Side-chain swaps in a minibinder against exodeoxyribonuclease III

The target is exodeoxyribonuclease III from Mucilaginibacter sp. SP1R1: MPSDLDIYKPEKYKDNALFGPESRKLWRELIKSGWTDAIRKLHPNEPIYTFWDYLRNAYGRNAGLRLDHFLLNELLVGRLKAIGVDKDVRGREHSSDHAPVWMELKEE

The starting binder, 74 residues long, is: MRIRLEVDRDGEPRVIIQRGDEPPVVLRRDDPPPDISDPDHLIALAVTSEEHLDAARAASIERLRQGRAILVPR

Structure prediction before any mutation:
Amino acid sequence: MPSDLDIYKPEKYKDNALFGPESRKLWRELIKSGWTDAIRKLHPNEPIYTFWDYLRNAYGRNAGLRLDHFLLNELLVGRLKAIGVDKDVRGREHSSDHAPVWMELKEE
Amino acid sequence: MRIRLEVDRDGEPRVIIQRGDEPPVVLRRDDPPPDISDPDHLIALAVTSEEHLDAARAASIERLRQGRAILVPR
């Protein structure tokens, strides 16, 4: 996973392999190969989540994780216009535990 | 152009690509990647395991050269 900014309580997930050093290494290698994390490009310091567990009212407590990503190469990053997460959809009955993530690219 | 990444209640991702007034293109995990020039250089990734990250990393050079969108790896 990308960073502690993407985890509601990083210390709670210390032993989860998805948020450990190997996952973070794989993420860094993916980014270094030429990909831009679109959410972090437009929101470098803002906690933004895409997933809230069904249990323990995680949605109501905003106890989320960022598990969904758009990665852009250098040819597309200049076209990135907007990005967002439809958190309210996650709050509806019978929703997925992931919220939809969307982005807009400028036309060429 | 608007691109959405959705994950259903069963954990299955899909990508919806909406270009102007054209019909939307929907990509699921098992679909062949489309040859869509404008979004050819993106990865839409819903991570539920380290294997997803490793697969995306392994596929990234191939997809960059082919100019194809990369949906969530297996």

The binder's first strand pairs with a target strand through backbone hydrogen bonds to V101, M103 and L105. Its side chains reach target D68, F70 and W102, and its far end meets the target's H94–S96 loop. Nearby, binder L42 and I43 rest on target L76 and W35. All structures and binding changes here come from computation, not experiment. Each design is built on the best so far, the incumbent, and compared with it.

Following M1L+L5V+L64R, the binder is predicted to bind more weakly. Binder L1 keeps methionine's contacts, and R64 only grazes target S33. The shorter V5 still meets target F70 but no longer reaches D68, a plausible cost, though the swaps are not separated.

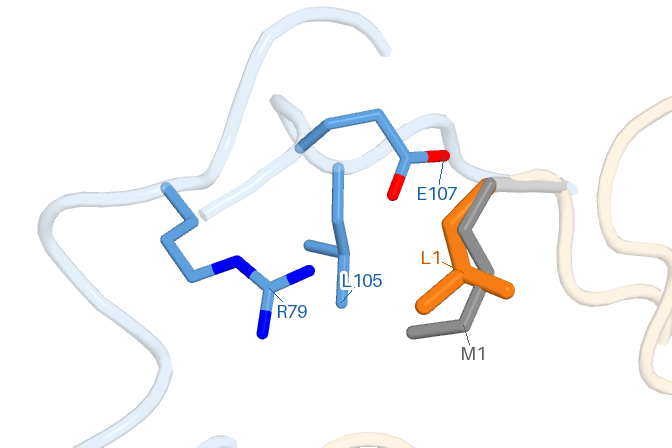
M1L near target R79, L105 and E107, with the old side chain gray, the new one orange and target residues blue. Each close-up shows one of several predicted models, with close polar atoms joined by dashes; the text counts only contacts that most of the models share.

The V7K+A46L+E50T variant is expected to bind less strongly than the incumbent. Binder K7 gains a salt bridge to target D68, L46 meets target W35 and L71, and T50 hydrogen-bonds to target L67 and H69. But the pose shifts and binder R9 loses its bond to the target H94 backbone, which may offset those gains.

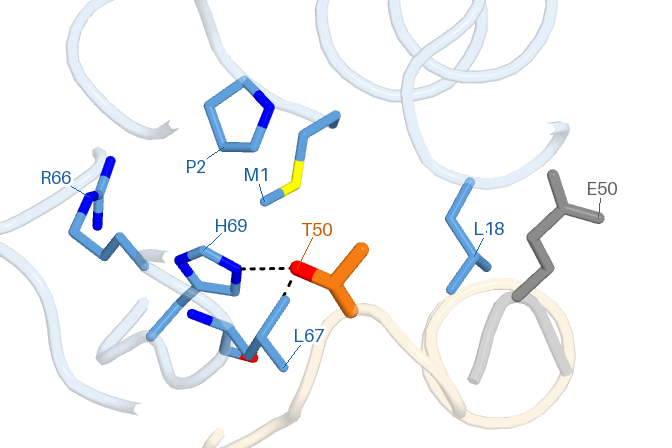
E50T near target L18, L67 and H69, with the old binder laid onto the new pose.

The sequence containing V7G+P39S+E50M binds more loosely in the model. Binder M50 settles against target L18, and S39 stays clear. Glycine at 7 gives up the contact with target H98 and the bond to S96, and in the shifted pose binder L5 and R9 lose contacts too, suggesting a loosened first strand.

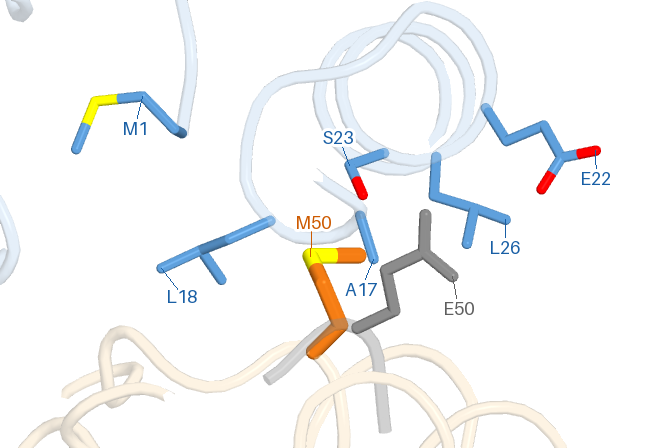
E50M near target A17, L18, E22 and S23.

With L45M+S49N+I70G, predicted binding is about as strong as before. Binder M45 reaches target W27 and H69, N49 only brushes target L18, and G70 stays off the interface. The pose moves and binder D40 pairs with target R79, yet the added contacts bring no evident benefit.

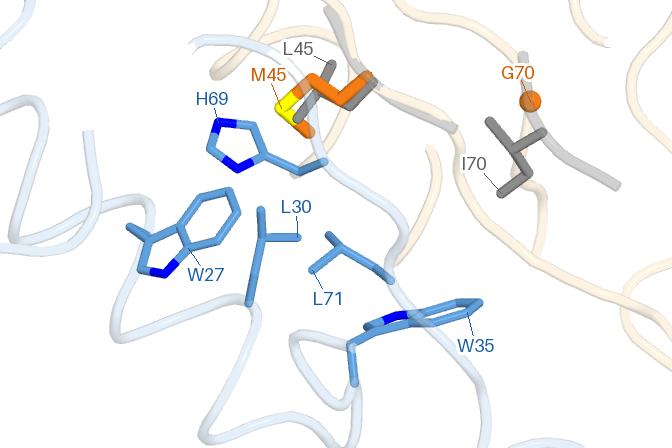
L45M and I70G, with target W27, L30, W35, H69 and L71.

For E6M+R9I+L42F+L53V, computed binding roughly matches the incumbent's. In a shifted pose, binder F42 extends from target L76 onto F70 and M103, while I9 loses arginine's hold on the target's H94–S96 loop. Gain and loss may cancel. Binder M6 stays on target P100, and V53 makes no lasting contact.

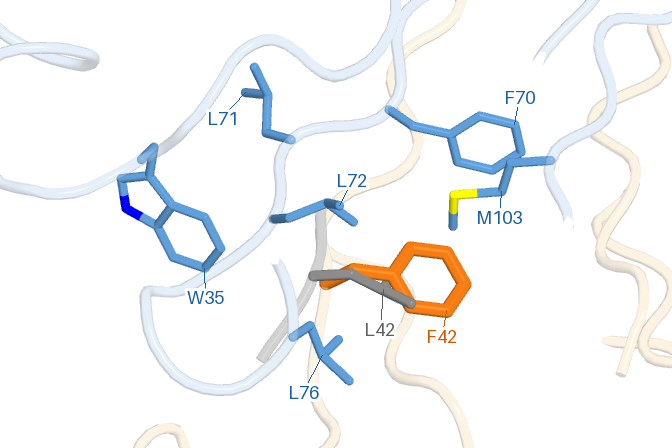
L42F near target F70, L76 and M103.

The sequence containing R2N is predicted to bind about as tightly as the incumbent. Asparagine leaves target W102 but hydrogen-bonds to E104, so a long, charged side chain seems dispensable here. The starting binder remains the incumbent.

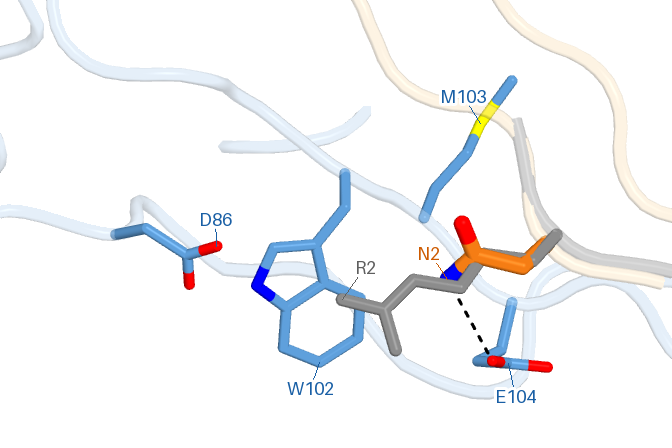
R2N near target W102 and E104.

Following L5F+D8G+E50A, the binder is predicted to bind more strongly, and it becomes the incumbent. Binder F5 keeps leucine's partners, target D68 and F70, and its ring plausibly covers them more fully. G8 retains the backbone bond to target S96, and A50 only skims target L18. Both remove acidic side chains, so the ring cannot take sole credit. Binder S49 and I61 also pick up target M1 and L30.

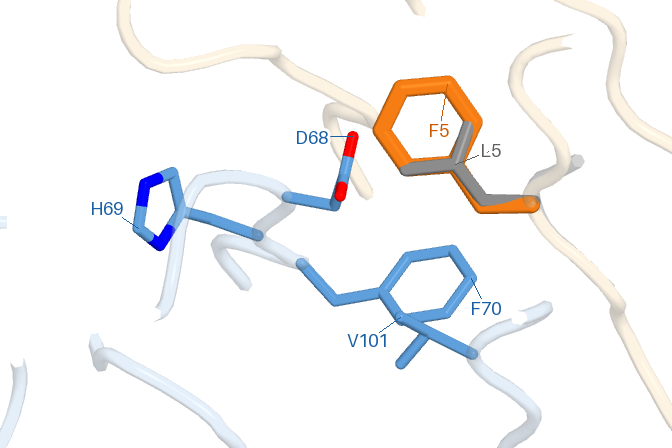
L5F near target D68, H69, F70 and V101.

The V26E+H41L+S49D+H52L variant is expected to bind more strongly than the incumbent, and all its swaps are carried forward. Binder L41 keeps the backbone bond to target N73, D49 keeps serine's bonds to target L67 and H69, and E26 is off the interface. L52 gives up histidine's hydrogen bonding but stays against target W27, a natural partner for leucine. Binder I36 gains target W35, but the contacts do not settle which swap helps.

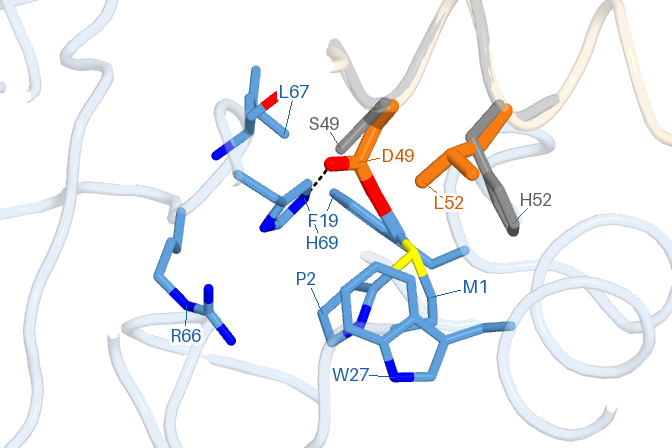
S49D and H52L near target M1, W27, L67 and H69.

The sequence containing L41T+I43M+L45Y+A46L binds far more loosely in the model. Each new residue keeps its predecessor's partners along the binder's fourth strand and the loop before it: target N73, W35, L71 and F70. Binder I36 leaves target W35. The larger side chains may fit poorly, but the contacts hardly explain so big a drop.

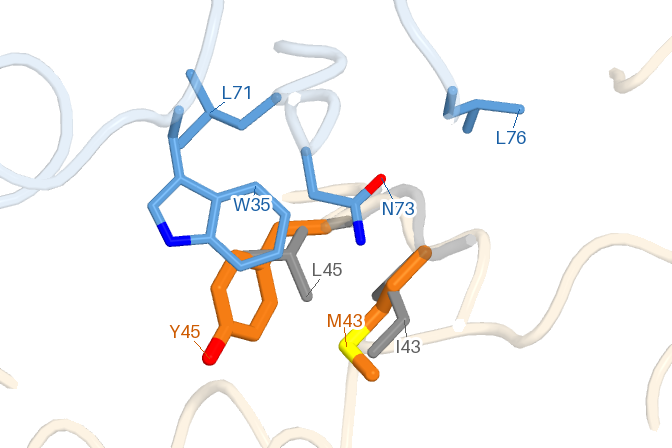
I43M and L45Y near target W35, L71, N73 and L76.

With R4N+R9E+L53T, predicted binding is much weaker. Binder N4 loses the salt bridge to target D86, and E9 the bond to the target H94 backbone, whose carbonyl glutamate cannot donate to. The small, polar T53 loses leucine's seat on target A17 and L18, and binder R57 parts from target E22. Any of these could contribute.

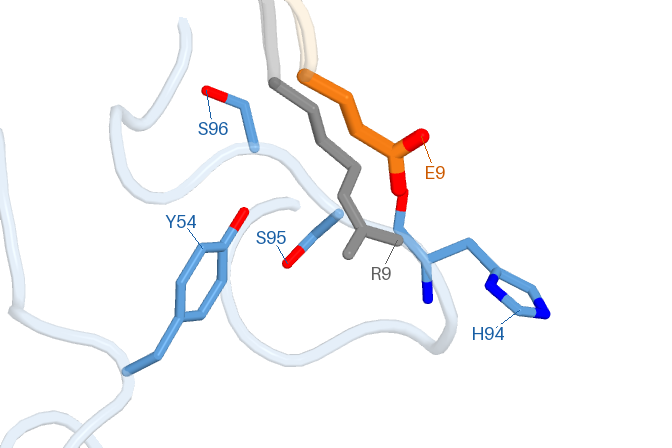
R9E near target Y54, H94, S95 and S96.

For I3Y+L45Y+L52Y+P73W, computed binding falls far below the incumbent's. Binder Y3 adds target L105 and Y52 stays on target W27, but Y45 loses its backbone pairing with target L71, and W73 loses the bond to target R79. The pose shifts, suggesting that this much aromatic bulk does not fit the existing arrangement.

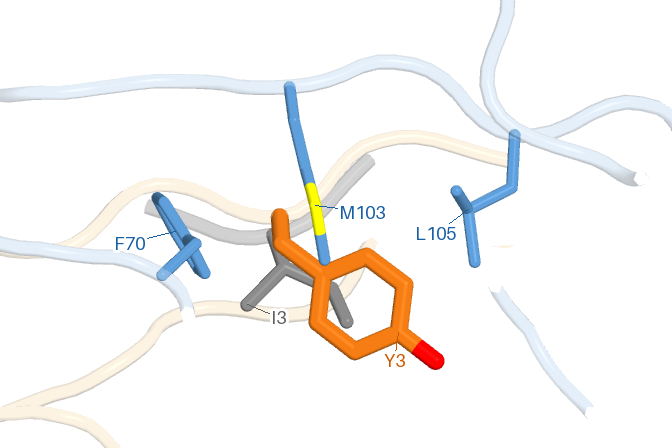
I3Y near target F70, M103 and L105.

The sequence containing P39L+A46L+V72L is predicted to bind much more loosely. In a changed pose, binder L46 leaves target F70, L72 leaves target L76 and L105, and L39 finds no steady partner. Each design with A46L has lost ground, hinting that a small residue suits this spot, though the swap never appears alone.

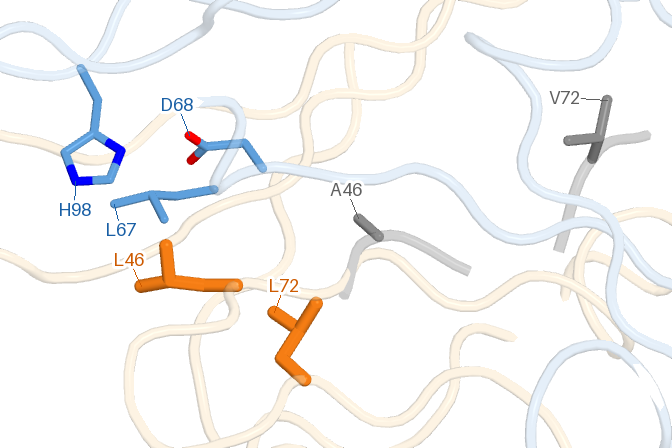
A46L and V72L, with target L67, D68 and H98 and the old binder laid onto the new pose.

Following I3L+R9S+L42V+R57L, modelled binding is far weaker. Binder L3 adds target L105, and V42 moves toward target F70 and M103 as the pose shifts. Meanwhile S9 scarcely reaches the target loop, L57 cannot form arginine's salt bridge with target E22, and binder L41 and I43 lose backbone bonds to target N73. The new hydrophobic contacts apparently do not compensate.

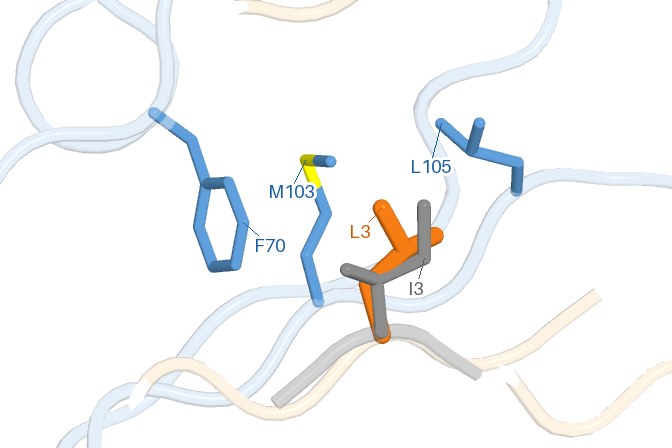
I3L near target F70, M103 and L105.

The F5D+R9L+L52R variant is expected to bind far less strongly than the incumbent. Binder D5 abandons target F70 and puts a negative charge beside target D68, which should repel it. L9 and R52 lose their contacts, and in the shifted pose binder V7 and G8 let go of target S96.

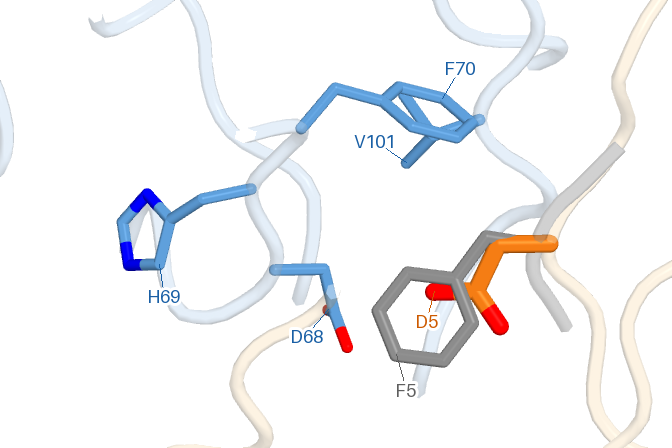
F5D near target D68, H69, F70 and V101.

The sequence containing M1L+F5I+L53M binds much more loosely in the model. Binder L1 again preserves its contacts, while I5, like valine earlier, keeps target F70 but misses D68; a beta-branched side chain may lack the reach. M53 moves from target A17 and L18 to E22 and S23, and binder R4 loses its salt bridge to target D86.

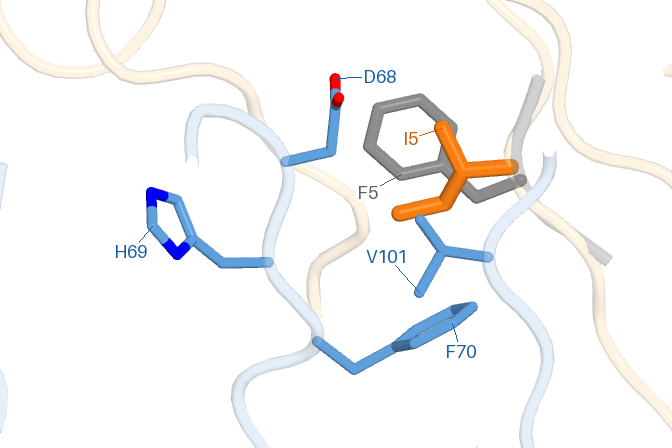
F5I near target D68, H69, F70 and V101.

With R68G, predicted binding is stronger, and the swap is kept. Neither arginine nor glycine at this binder loop position makes steady contact with the target. Elsewhere, binder I43 and I61 gain contact with target N73 and L26, while I36 and V47 lose some with target W35 and H69. The effect is presumably indirect, perhaps through the loop conformations glycine allows.

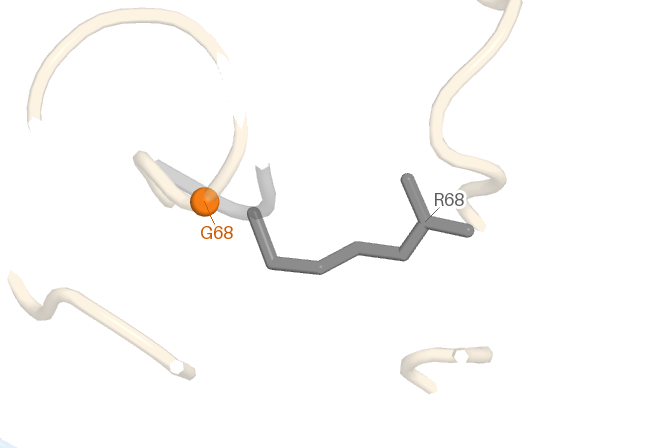
R68G, with no target residue close enough to be drawn.

The best design overall carries L5F+D8G+V26E+H41L+S49D+E50A+H52L+R68G. It is predicted to bind far more strongly than the start, with a confidently modelled interface. Its sequence is: MRIRFEVGRDGEPRVIIQRGDEPPVELRRDDPPPDISDPDLLIALAVTDAELLDAARAASIERLRQGGAILVPR

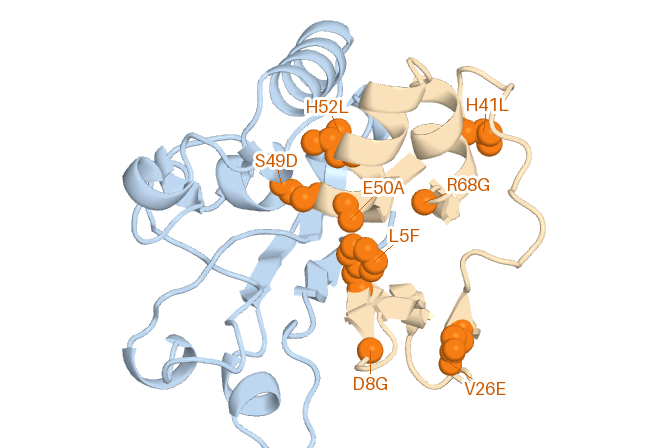
The final complex, target pale blue and binder pale orange, with side chains that differ from the start as orange spheres.

For this target, the predictions favor a binder that pairs backbone with two strands: its first strand along target V101–L105, and its fourth along target H69–N73. Target F70 lies between them, met by binder I3, F5 and A46. Position 5 does best in designs with phenylalanine, which also reaches target D68. Binder L42, I43, L45 and V72 supply aliphatic contact with target W35, L71, L75 and L76, while L52, L53 and I61 cover target L18, L26, W27 and L30.

The favored polar contacts are binder R4 with target D86, R57 with target E22, D49 with target L67 and H69, and R9 with the target H94 backbone, although one design loses that last bond without a net cost. Binder position 2 tolerates asparagine, and glycine is preferred to arginine at 68.

The predictions argue against an acidic or beta-branched residue at binder position 5, tyrosine at 45, leucine at 46, and swaps that break the salt bridges or the backbone bonds to target N73 and S96. These warnings rest on combined swaps, so they are inferences. Extra contacts that come with a shifted pose bring no predicted gain here.